User: The target is an ASCH domain-containing protein from an unclassified Amycolatopsis: MAALLLADQPVLALTVRPPWSQFLAAGIKRVENRTWEPPRGWRGRLVIHAGVRLDYRGFWFGARLGYRVDEDEVARGEYLAVADLADVHRPGPDCVADCAGWGEADCFHWVLSGTRRITSVEGRGRQKLFVPPPDVRELALAA

The starting binder is a nanobody, numbered sequentially: QVQLQESGGGLVQPGGSLRLSCAASGTTFIVDQMGWYRQAPGKERELVASIRYNGRAKYAESVEGRFTISRDNVKNTLYLQMNSLKPEDTAMYYCRDQLTNSWGQGTQVTVSS

Expert: All structures and effects described are computed predictions and may not reflect real binding.

User: Binder CDR3 residues T100 and N101 rest against target Y67 and R68, respectively. Does T100→Y with N101→R damage the interface?

Expert: Yes, predicted binding suffers greatly, so the starting design remains the template. No reliable pose emerges. Arginine may repel target R68, or tyrosine may be too bulky.

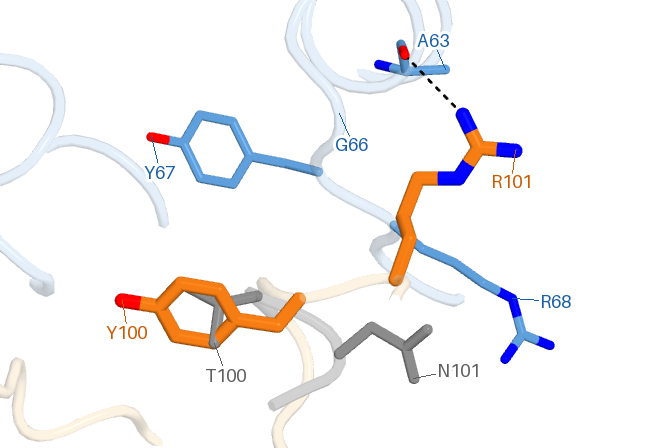
T100→Y and N101→R near target G66, Y67 and R68, with old side chains gray, new ones orange and target residues blue. Here and below, any dashes link polar atoms that lie close in one sampled model; the text goes by what most predictions agree on, which may be fewer bonds.

User: N54, in CDR2, grazes target E78 and S120. Tighter or looser after N54→P?

Expert: Looser, by prediction. The mutant cannot be placed confidently; proline may restrict the loop's backbone unfavorably.

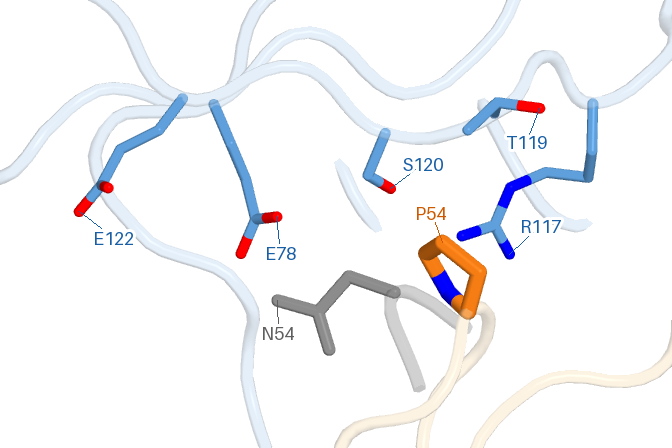
N54→P near target E78, R117 and S120.

User: F29, in CDR1, leans on target I28. What is the expected effect of F29→N?

Expert: It is expected to enhance binding, and this mutant becomes the template. N29 hydrogen-bonds to the target backbone at A25, A26 and T115, while binder I30 gains a backbone hydrogen bond to target R117. Exposed backbone probably suits a small amide better than an aromatic ring.

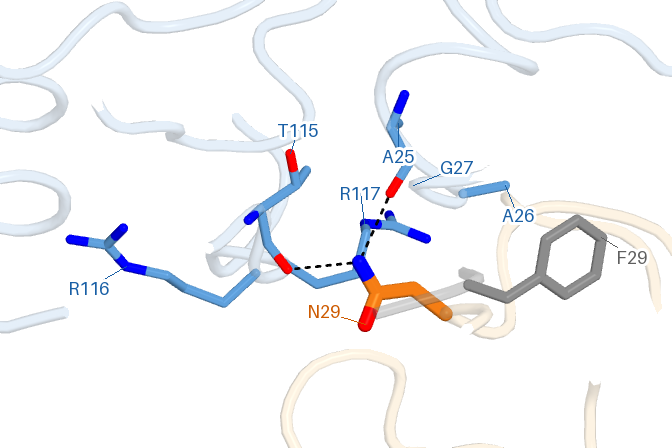
F29→N near target A25, A26, T115 and R117, with the old binder overlaid on the new pose.

User: Q33, in CDR1, now only brushes target E73, and N101 lies against target R68. What consequence does Q33→V with N101→Q have?

Expert: Modelled binding becomes stronger, and both mutations are kept. V33 packs against target E73, while Q101 retains target R68 and hydrogen-bonds to the backbone of target G66. Glutamine's extra reach may help, though either mutation could be responsible.

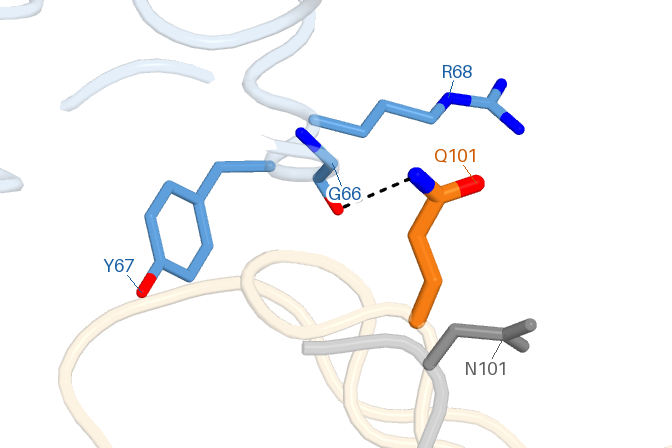
N101→Q beside target G66, Y67 and R68.

User: CDR1's T28 contacts target A26 and I28; CDR2's R56 skims target E73. Is T28→R with R56→F better or worse than the template?

Expert: Neither; predicted binding is about equal, so the template stays. R28 approaches the like-charged target R30, and F56 finds no lasting partner. A salt bridge gained between binder D32 and target R117 may offset contacts lost by binder N29.

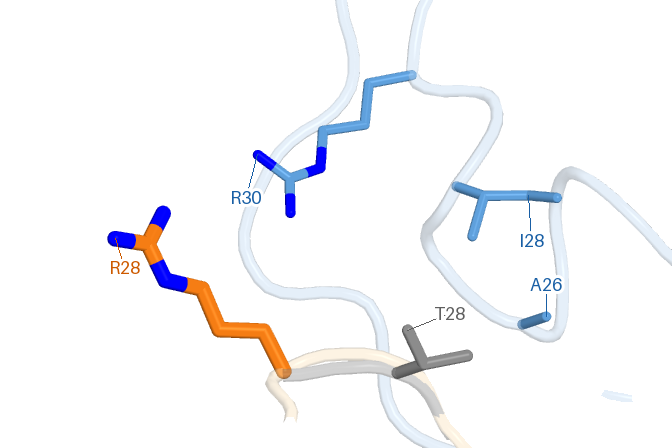
T28→R near target A26, I28 and R30.

User: L99, in CDR3, touches target F23 and pairs backbones with target R68. Does L99→R harm the interface?

Expert: Yes, binding is expected to suffer badly. There is no dependable pose, plausibly because a charge is costly in this hydrophobic spot.

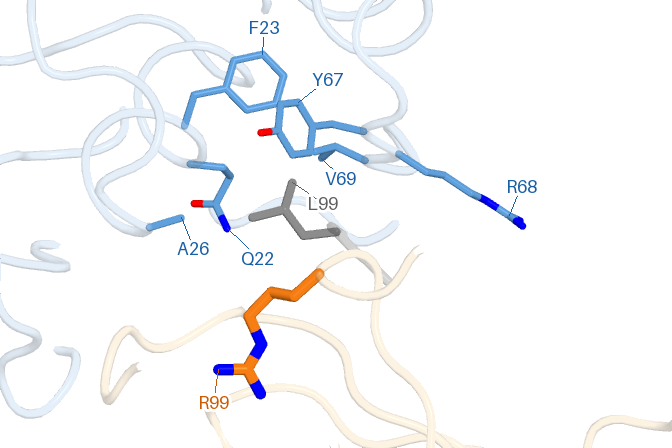
L99→R overlaid on the template's pose, near target F23, Y67 and R68.

User: CDR2's R52 contacts target E73 and salt-bridges target E78, while CDR3's R96 sits near the like-charged target R68. Tighter or looser after R52→P with R96→T?

Expert: Much looser in the prediction. Neither new residue holds a contact, and the pose shifts. Losing the bridge or stiffening CDR2 may outweigh any relief from repulsion.

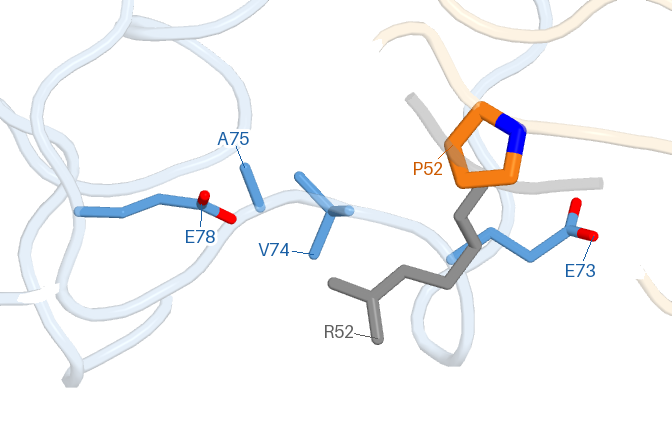
R52→P near target E73, V74, A75 and E78.

User: Q98, in CDR3, rests on target R68. What should I expect from Q98→W?

Expert: Greatly diminished binding is expected. W98 lies against target E73 instead, and binder T28 and N29 lose contacts. The bulky ring probably fits this charged patch poorly.

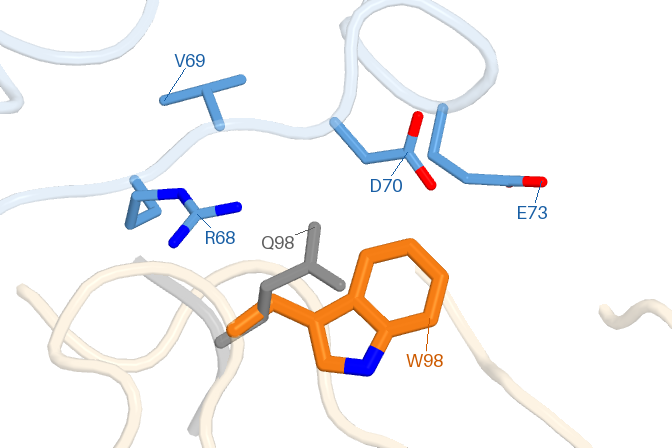
Q98→W near target R68, D70 and E73.

User: T100 sits against target Y67. What follows from T100→I?

Expert: Computed binding becomes far weaker. I100 loses that contact, and the binder moves. Threonine's small size or hydroxyl may matter, consistent with the earlier mutant carrying tyrosine here.

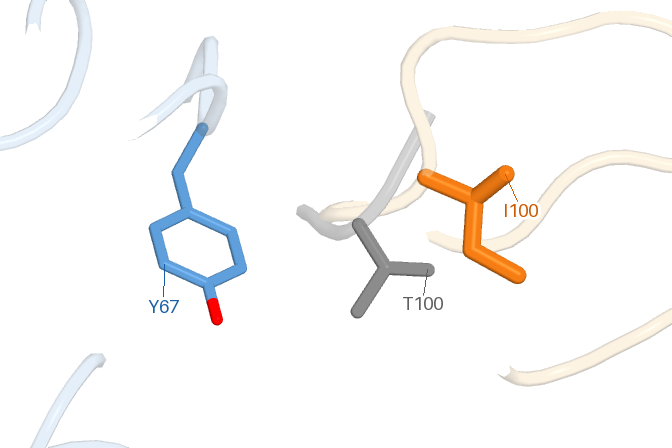
T100→I with target Y67.

User: R56 lightly touches target E73, which CDR2's K58 salt-bridges. Does R56→L with K58→F leave binding better or worse?

Expert: Far worse, as modelled. Neither replacement engages the target steadily, although binder Q98 gains a hydrogen bond to target E73. Losing lysine's bridge is the likelier cause, since an earlier mutant tolerates losing R56.

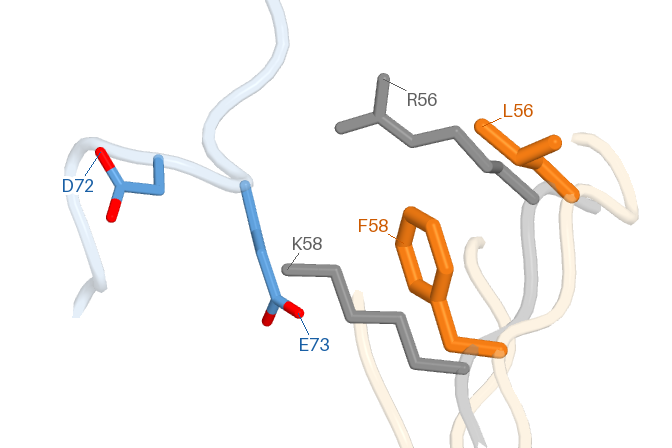
R56→L and K58→F near target D72 and E73.

User: V31, in CDR1, contacts target A25, A26 and R117, and its backbone hydrogen-bonds to target Q22. Does V31→L damage the interface?

Expert: No, it is predicted to benefit binding and joins the template. L31 only grazes target R117, but binder D32 now salt-bridges that arginine and packs against target Q22. The gain may be indirect, through a resettled loop.

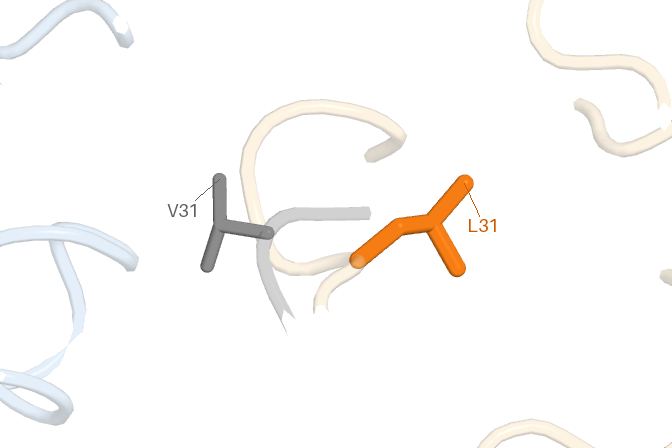
V31→L, with the old binder overlaid on the new pose and no target residue near enough to draw.

User: Q98 now touches target R68 and hydrogen-bonds to target D70 and E73. Tighter or looser after Q98→K?

Expert: Neither, really, in the prediction, so the template is unchanged. K98 salt-bridges both acids, apparently an even trade for glutamine's hydrogen bonds.

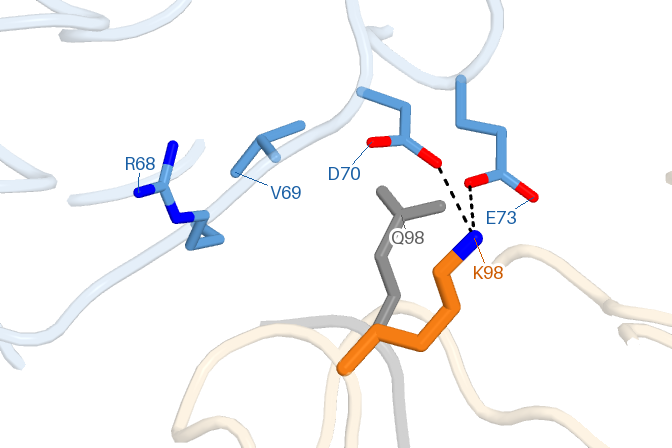
Q98→K near target R68, D70 and E73.

User: R52 contacts target E73 and bridges to target E78, which N54 now hydrogen-bonds. What is the expected effect of R52→K with N54→K?

Expert: They are expected to diminish binding sharply. K52 salt-bridges target D72 and E73, and K54 target E78, but the pose shifts and binder D32 loses target Q22 and R117. The new charge pairs may draw the binder out of a better position.

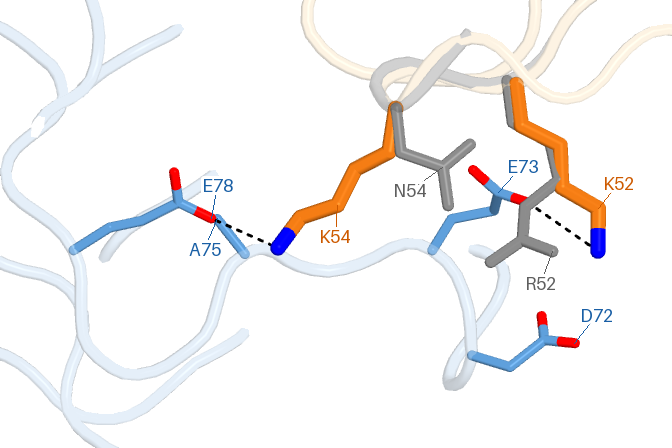
R52→K and N54→K near target D72, E73 and E78, with the old binder overlaid on the new pose.

User: I30, in CDR1, lies against target I28. What does I30→V do to binding?

Expert: Predicted binding is essentially unchanged, and I30 stays. Valine only brushes target A26 and I28, suggesting the extra carbon contributes little in this pose.

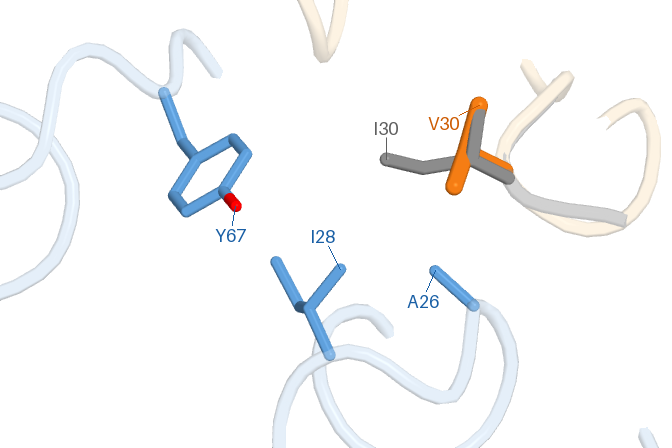
I30→V near target A26, I28 and Y67.

User: N29 hydrogen-bonds to the backbone of target A26. Is the reversion N29→F better or worse than the template?

Expert: Worse, by prediction. F29 returns to target I28 without that bond, and binder Q98 and Q101 lose hydrogen bonds too. This again suggests a small polar residue fits better.

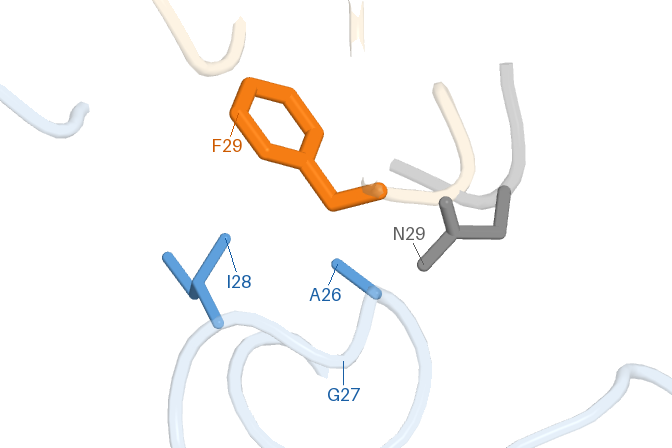
N29→F near target A26, G27 and I28.

User: L99 nestles against target F23 and Y67 and pairs backbones with target R68. Does L99→Y hurt the interface?

Expert: Yes, modelled binding suffers severely. Y99 keeps the backbone bond but leaves both rings for target Q22, A26 and V69. As with arginine, a larger, more polar side chain seems ill-suited here.

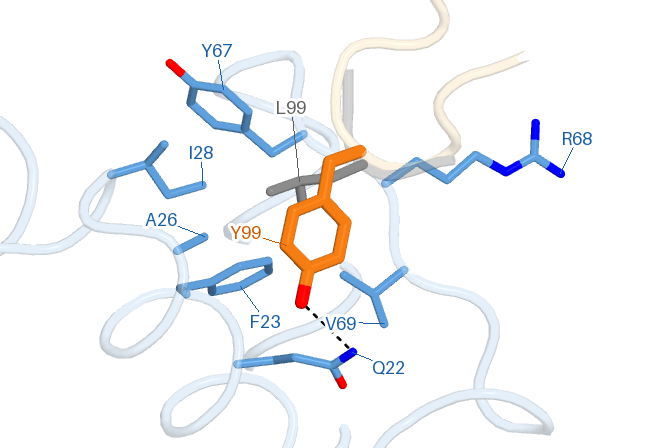
L99→Y among target Q22, F23, A26, Y67 and V69.

User: R52 touches target E73 and salt-bridges target E78; Q98 contacts target R68, D70 and E73. Tighter or looser after R52→M with Q98→K?

Expert: Tighter, as predicted, and both are kept. M52 lies along target E73, V74 and A75, while K98 salt-bridges target D70 and E73. Since Q98→K alone changes little, methionine probably supplies the gain, perhaps in concert with lysine. Its flexible, uncharged chain may suit this partly nonpolar stretch.

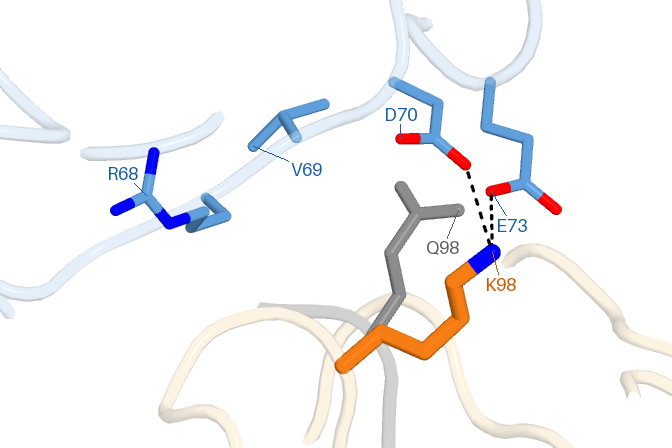
Q98→K beside target R68, V69, D70 and E73.

User: Which design is best overall?

Expert: That last mutant, carrying F29→N, V31→L, Q33→V, R52→M, Q98→K and N101→Q, is predicted to bind far better than the start, with a confidently modelled interface: QVQLQESGGGLVQPGGSLRLSCAASGTTNILDVMGWYRQAPGKERELVASIMYNGRAKYAESVEGRFTISRDNVKNTLYLQMNSLKPEDTAMYYCRDKLTQSWGQGTQVTVSS

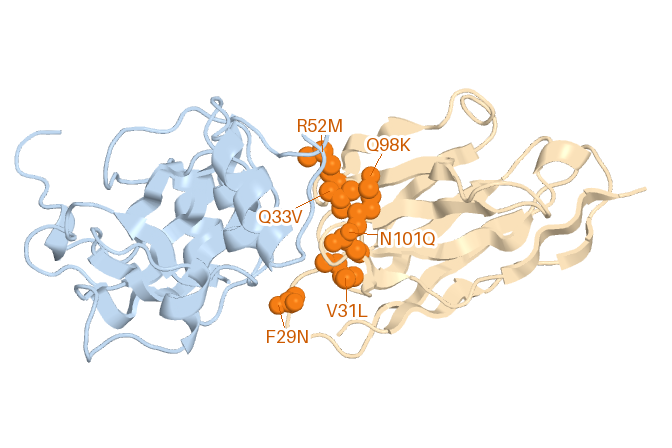
The final complex, with the target pale blue, the binder pale orange and changed side chains as orange spheres.

User: What does this target want from a binder?

Expert: In CDR3, the predictions favor leucine at 99 against target F23, I28 and Y67, threonine at 100 against target Y67, and possibly glutamine at 101 reaching target G66 and R68. Lysines at 58 and 98 complement the target's acidic D70, D72 and E73, though glutamine also serves at 98. Nearby, they favor methionine at 52 for packing and asparagine at 54 for bonding to target E78.

In CDR1, they favor asparagine at 29, aliphatic residues at 30, 31 and 33, and aspartate at 32 facing target Q22 and R117.

They disfavor bulkier residues at 98 to 100, phenylalanine at 29 and proline at 54. Judging only from paired mutations, they also disfavor proline at 52, lysines at both 52 and 54, arginine at 101 and losing the charge at 58.